Researcher: The target is Protein ninG, or possibly one domain of it: MLKAKKPKPKKCPICKTKFTPDRPLQIVCSPLCANKYQKRQKENQQKQAEDESRRNWRKRKADAKPLSHWKNMTQRVFNDYIRARDRGNGCISCGIKNAVSFHAGHFRTTKAASQLRFNEDNVHLQCSACNVHKSGDIGPYRLNLIKKIGLERVMALESNNEEHRYTREELDGIRALYRKKLRDIEKQHLEAA

The starting design is a 63-residue minibinder: MPYPYRDPYDLEDDAYNMDPEEILARYGREGIEALLARRDRNNDDDGDAEAERAYRRLRRVLQ

Co-folded model of the target and the binder:
């Protein structure tokens, strides 16, 4: 039979008074503090249950969203990265540097080449005017893309025809990658200023 | 204290799944304004109804 060790003094979590426990499981110094401790534990349990319920509700909302939602979220970060990468380069098609707005313009469109949607060689800074008229501006795009990344890489884009279907998990990974790349390049820009 | 705005995409992630009042409490008025300004500047996608709804809700909470 094990003999009980001499109880060490404890600090009551309610009133902060030091006390010597009458038994090993005694947490509080008195019956009054025991009641307050019970109330506090019940309130903490209620708060924890409410927090879990909110998290579960948010998860259900997220899980119900269509794949296109996650694709669009990923595209926004990727496009922001492309604009940061190409800052100051001017439009890939016409060279203009002072356009009203710039897009992340695709050499091969996402409809035509789903596998190239997040391919950095396939997407470059392009002014709004040229982006709206993509089919009419593809010739200048290709010529300037060859000058920028070389003929071999452009031909690789043109020959890559293996369609790709994204999963949400894959899109989340891509989005996380480009959030990091965007943070890094924006940090570099601030340090250079 | 308002949450630092080192990465605006934390706010954007929350905006789809969190009430605008919670967003305001967590990120502050300035955080919401910074996100909306970035989206207005970049104007990438006019076909995403969920994104447009989320941004509209955020604009309303600032009024």
């Amino acid at each position: 039979m094990l003999k009980a060790k001499k109880p060490k003094p404890k600090k009551c979590p309610i009133c902060k008074t030091k006390f010597t426990p009458d038994r090993p499981l005694q947490i509080v110094c008195s019956p009054l503090c025991a009641n307050k401790y019970q109330k506090r534990q019940k309130e903490n349990q209620q708060k924890q249950a409410e927090d879990e319920s909110r998290r579960n509700w948010r998860k259900r909302k997220a899980d119900a969203k269509p794949l296109s939602h996650w694709k669009n979220m990923t595209q926004r970060v990727f496009n922001d990265y492309i604009r940061a990468r190409d800052r100051g380069n001017g439009c890939i098609s016409c060279g203009i540097k002072n356009a009203v707005s710039f897009h992340a313009g695709h050499f091969r469109t996402t409809k035509a080449a789903s596998q190239l949607r997040f391919n950095e060689d396939n997407v470059h800074l392009q002014c709004s005017a040229c982006n709206v008229h993509k089919s009419g501006d593809i010739g200048p795009y290709r010529l300037n893309l060859i000058k920028k990344i070389g003929l071999e890489r452009v031909m690789a884009l043109e020959s890559n025809n293996e369609e790709h279907r994204y999963t949400r998990e894959e899109l989340d990974g891509i989005r996380a990658l480009y959030r990091k790349k965007l943070r890094d390049i924006e940090k570099q820009h601030l340090e250079a200023a | 204290m308002p949450y630092p705005y080192r990465d605006p995409y934390d706010l954007e992630d929350d905006a789809y799944n969190m009430d605008p009042e919670e967003i305001l409490a967590r990120y502050g008025r300035e955080g919401i304004e910074a996100l909306l300004a970035r989206r207005d500047r970049n104007n990438d996608d006019d076909g995403d109804a969920e994104a447009e709804r989320a941004y509209r809700r955020l604009r309303r909470v600032l009024q």

How does it sit?

Modeller: Every structure and binding effect here is a computer prediction, with nothing measured. The binder lies against a helical, largely basic surface. Its D7, D10 and D13 form salt bridges among target R175, R179 and R183. Binder Y9 rests against target V77, R179 and L182 and hydrogen-bonds to target D80, while binder Y16 lies on target H69 and M73 and hydrogen-bonds to R76.

Further along, binder E22, D44, D48 and E50 pair with target R58, R83, R76 and K65, respectively. Target D80 reverses the pattern, pairing with the binder's R38 and R39.

Researcher: What happens with Y16S, D48T and E50T together?

Modeller: That mutant ranks lower, and no reliable pose emerges. Serine cannot cover target H69 and M73 as the helix 1 tyrosine does, and the threonines lack the charge for salt bridges to target R76 and K65. Any of these losses could be responsible. The start remains the working design.

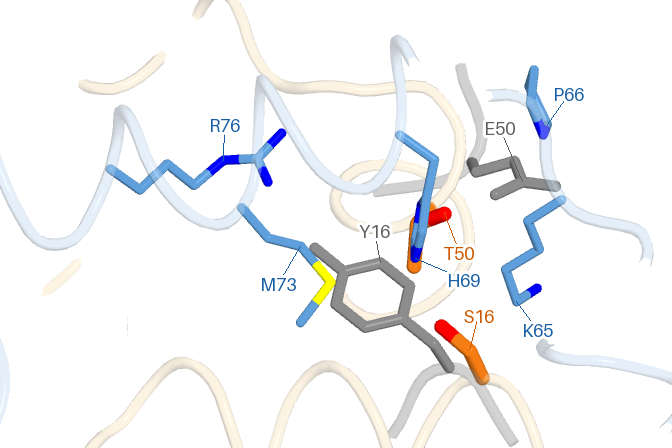
Y16S and E50T laid onto the earlier pose near target K65, H69, M73 and R76, with old side chains gray, new ones orange and target residues blue. These views use one predicted model apiece and draw its polar contacts as dashes; the text counts only contacts that most of the models share.

Researcher: What about E22D with E50D?

Modeller: The pair is predicted to impair binding. Both mutations keep the charge but shorten the side chain by a carbon. Binder D50, in helix 4, still pairs with target K65, whereas D22, in helix 2, loses target R58. Shorter reach at position 22 is the likelier cause.

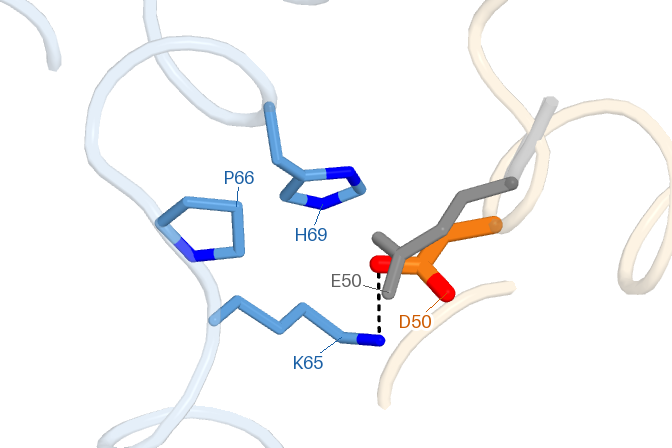
E50D beside target K65, P66 and H69.

Researcher: And R38Y with E50T?

Modeller: This ranks far lower, with no dependable placement on the target. Tyrosine in helix 3 cannot replace the arginine's salt bridge to target D80, and threonine gives up the one to target K65. Their separate costs are unknown.

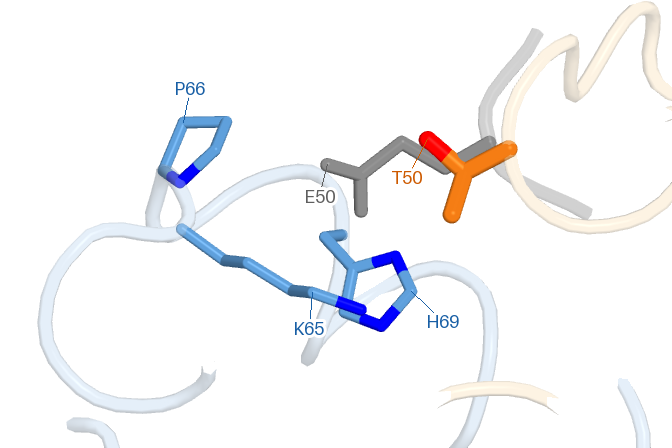
E50T with target K65, P66 and H69.

Researcher: How do D13L, E22D and D48E fare?

Modeller: They are predicted to impair binding severely, and the pose becomes uncertain. Leucine puts a hydrocarbon where binder D13 pairs with target R175 and R179, a plausible cost. But the acid facing target R58 is also shortened and the one facing target R76 lengthened, so geometry could matter too.

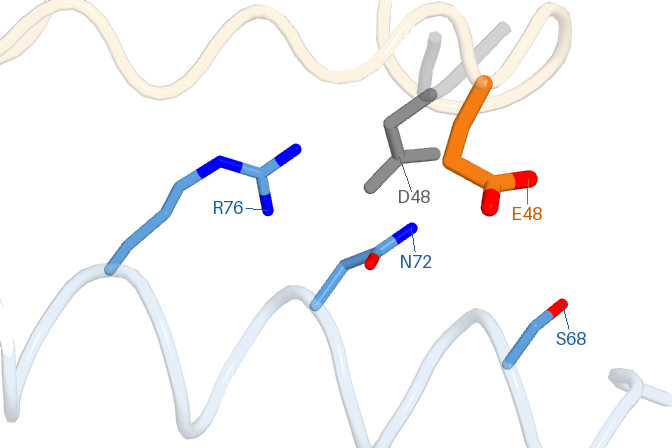
D48E laid onto the earlier pose, by target S68, N72 and R76.

Researcher: What do N17D and A51F do?

Modeller: The mutant ranks higher and becomes the working design. Binder N17, in helix 1, rests against target R58, while the similarly sized but charged aspartate forms salt bridges with target K61 and K65. In helix 4, alanine only grazes target R76, but phenylalanine lies against it, and aromatic rings suit arginine's flat end. Either mutation could supply the gain. Binder D13 also picks up contact with target M73.

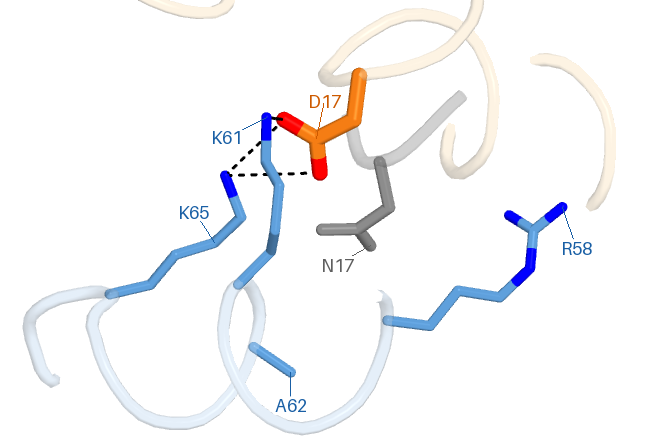
N17D among target R58, K61, A62 and K65.

Researcher: From there, what about D13T, R38E and N42E?

Modeller: Predicted binding is greatly impaired, and the complex has no trustworthy arrangement. Threonine removes the charge that pairs with target R175. Binder E38 would bring an acid toward target D80, turning attraction into repulsion. Loop residue E42 might suit neighbouring target R83, but without a pose that is speculation.

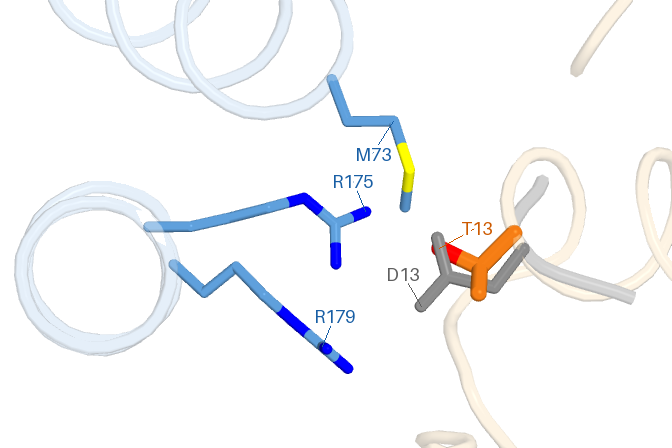
D13T laid onto the earlier pose, near target M73, R175 and R179.

Researcher: And Y9M, D13P and R41Q?

Modeller: That combination ranks far lower and finds no convincing fit. Methionine could still meet target V77 and L182, but lacks tyrosine's hydroxyl for target D80. Proline forfeits the bridge to target R175 and may distort helix 1. Binder R41 only brushes target S101, so I suspect it least.

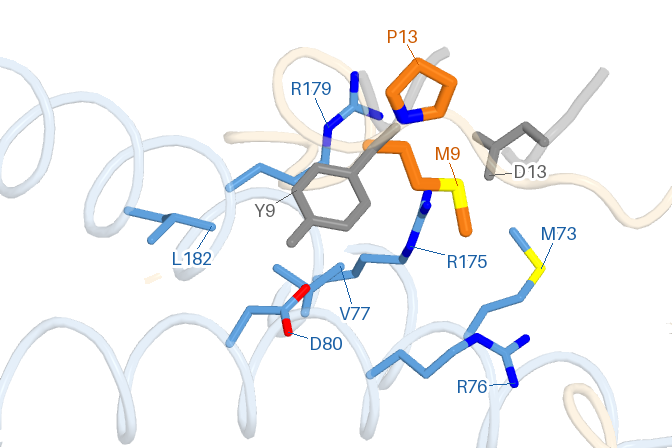
Y9M and D13P laid onto the earlier pose, with target M73, V77, D80, R175, R179 and L182.

Researcher: What comes of Y3I, Y16I and E50Q?

Modeller: They are predicted to impair binding. Binder position 3, in a loop, has no lasting target contact either way. Isoleucine at 16 loses the tyrosine's contacts with target H69, M73 and R76, merely skimming K65. Glutamine at 50 reduces the salt bridge with target K65 to a hydrogen bond. Binder D48 also loses its bridge to target R76, and new contacts from binder Y5, F51 and Y55 apparently don't compensate.

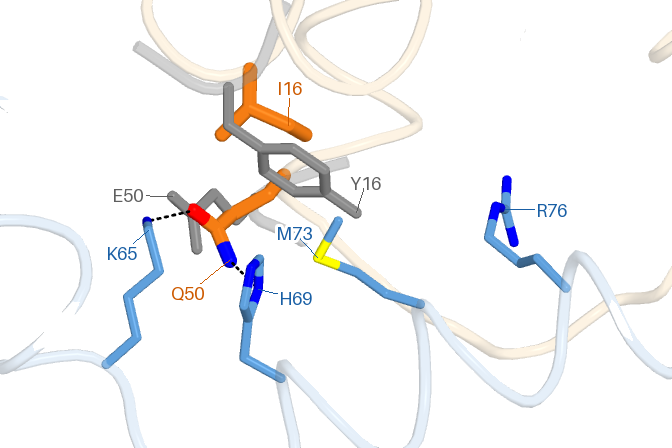
Y16I and E50Q near target K65, H69, M73 and R76.

Researcher: Suppose Y16I comes with D17S instead?

Modeller: The mutant ranks far lower. Binder I16 keeps contact with target H69, but not M73 or R76, and S17 lets go of target K61 and K65. The bridge from binder D48 to target R76 disappears again, so the tyrosine may help organize that region.

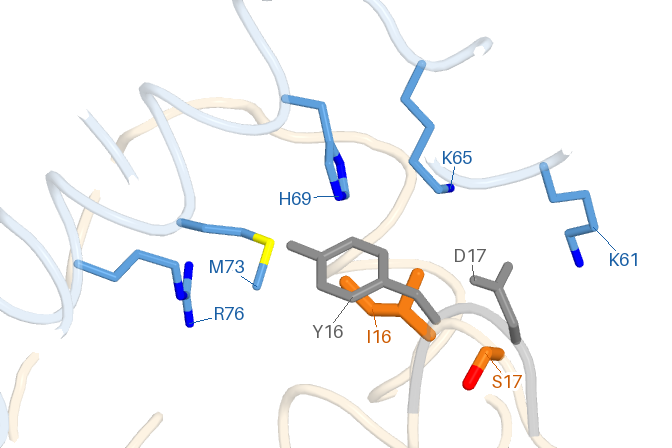
Y16I and D17S with target K61, K65, H69, M73 and R76.

Researcher: What about R39A and E50S?

Modeller: A large impairment of binding is predicted, with the pose left unresolved. Binder R39, in helix 3, sits near target R76 and R83, so removing it might relieve repulsion. Yet it also leans on target R76 and pairs with D80, which alanine cannot do. Serine gives up the bridge to target K65 as well, so the cause is ambiguous.

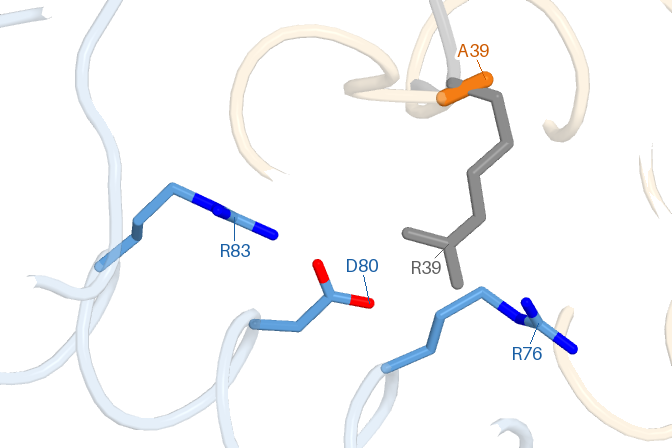
R39A laid onto the earlier pose, beside target R76, D80 and R83.

Researcher: How does D44S with E50D turn out?

Modeller: It ranks higher, and both mutations enter the working design. Binder D44, in a loop, touches target N79 and pairs with R83. Serine does neither, but neighbouring binder D45 takes over, hydrogen-bonding to target N79 and bridging to R83. The loop may simply present that aspartate better. Binder D50 now loses target K65, so that bridge seems dispensable here, perhaps because binder D17 serves the same lysine. The contacts don't fully explain the gain.

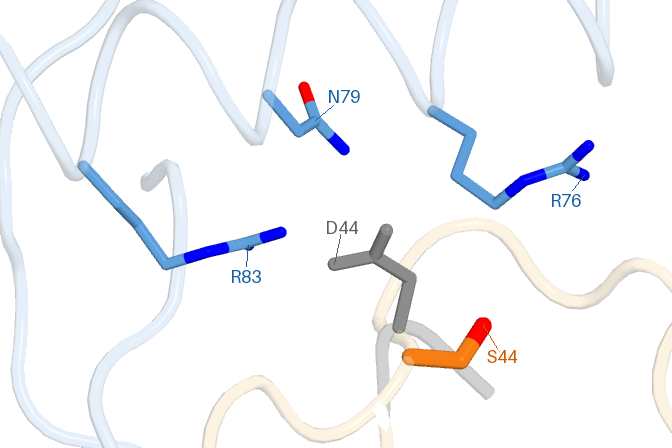
D44S near target R76, N79 and R83.

Researcher: And N43R, D46F and G47N, all in that loop?

Modeller: These are predicted to improve binding, and they carry forward. Binder D46 touches target Q75, whereas phenylalanine settles against target R76. Position 43 gives up a hydrogen bond to target S101, and neither R43 nor N47 holds a target contact. Elsewhere, binder E12 comes against target R76 and Y9 gains a backbone hydrogen bond to target R175, while binder Y16 leaves target M73. The new ring is an appealing explanation, but no mutant isolates it.

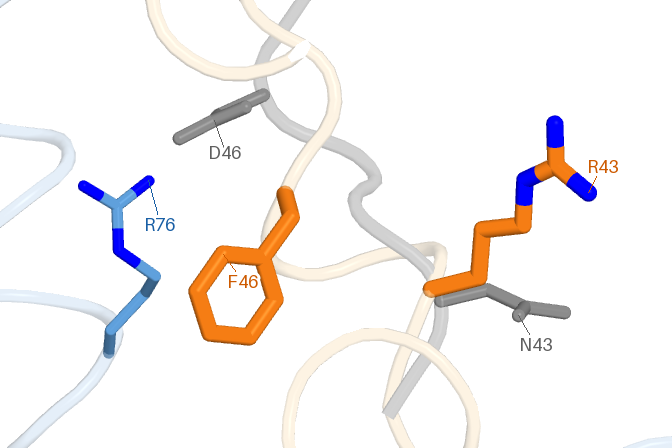
D46F and N43R with target R76, the old binder laid onto the new pose.

Researcher: What follows from F46Y and D48L?

Modeller: The ranking falls far lower. Tyrosine lies against target R76 as phenylalanine does, but leucine loses the aspartate's salt bridge to that arginine and makes no contact in its place. That points toward D48L, though the added hydroxyl isn't cleared.

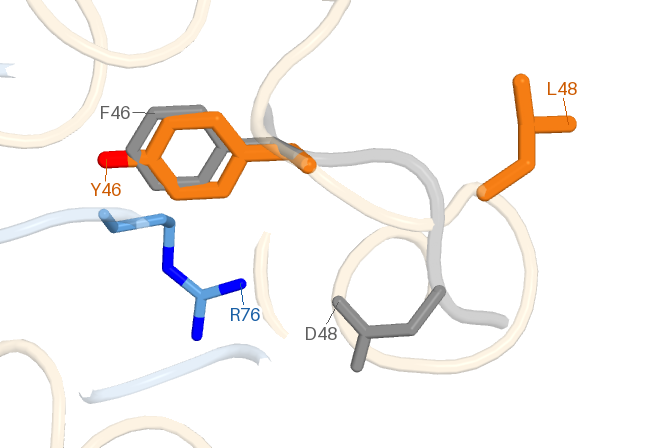
D48L and F46Y with target R76, the old binder laid onto the new pose.

Researcher: What about E12Y and Y16H in helix 1?

Modeller: Together they rank far lower, without a credible docking position. Binder E12 now pairs with target R76, and tyrosine removes that charge. Histidine is shorter than Y16 and may not span from target H69 to R76. Both mutations could therefore loosen the hold on the same arginine.

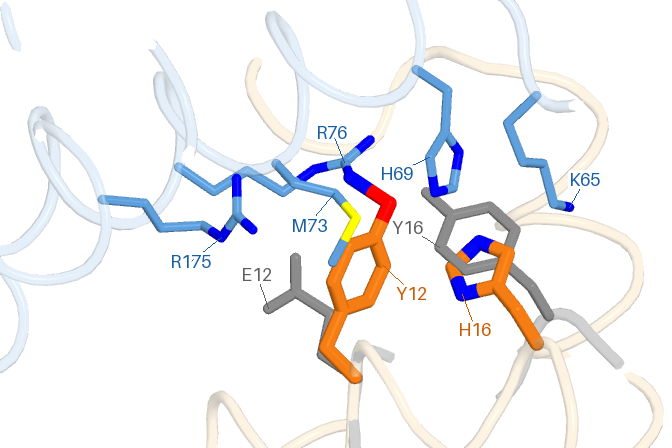
Y16H and E12Y by target K65, H69, M73, R76 and R175.

Researcher: And D17N with D48N?

Modeller: That is predicted to impair binding sharply. Binder N17 loses the bridge to target K65 and only grazes W57, R58, K61 and A62. Binder N48 trades its bridge to target R76 for glancing contact there and at N72. Asparagine nearly preserves aspartate's shape, so charge probably matters at one or both positions.

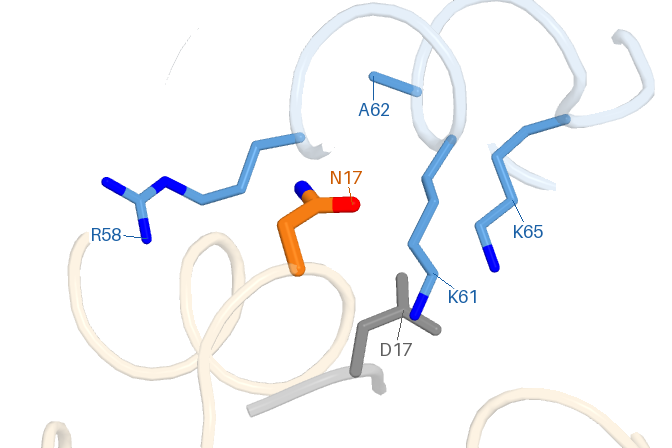
D17N among target R58, K61, A62 and K65.

Researcher: Which design comes out best, then?

Modeller: The one carrying N17D, N43R, D44S, D46F, G47N, E50D and A51F. It ranks far higher than the start and has a confidently predicted interface: MPYPYRDPYDLEDDAYDMDPEEILARYGREGIEALLARRDRNRSDFNDADFERAYRRLRRVLQ

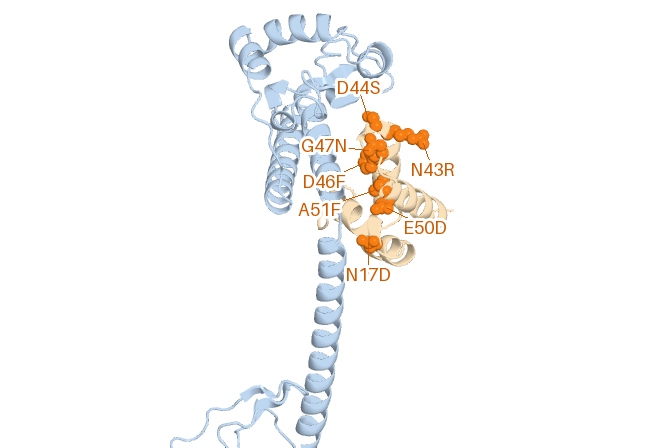
The whole final complex, with the target pale blue, the binder pale orange and side chains that differ from the start as orange spheres.

Researcher: What does this target want from a binder?

Modeller: The predictions favor well-placed acids supported by aromatic rings. On the binder, that means D7, D10 and D13 facing target R175, R179 and R183, D17 by target K61 and K65, and D45 by target N79 and R83. Target R76 is a hub, met by the binder's E12 and D48, the ring of F46 and a hydrogen bond from Y16. Binder Y9 both covers target V77 and L182 and hydrogen-bonds to D80, an acid also served by binder R38.

The predictions disfavor neutralizing binder positions 12, 13, 17 or 48, replacing the tyrosines at 9 and 16, or removing the arginines that face target D80. These are inferences from combined mutations, and D7, D10 and D45 are never varied. Placement seems to count for more than total charge, since the best design sheds acids at 44 and 46 while keeping target R76 and R83 paired.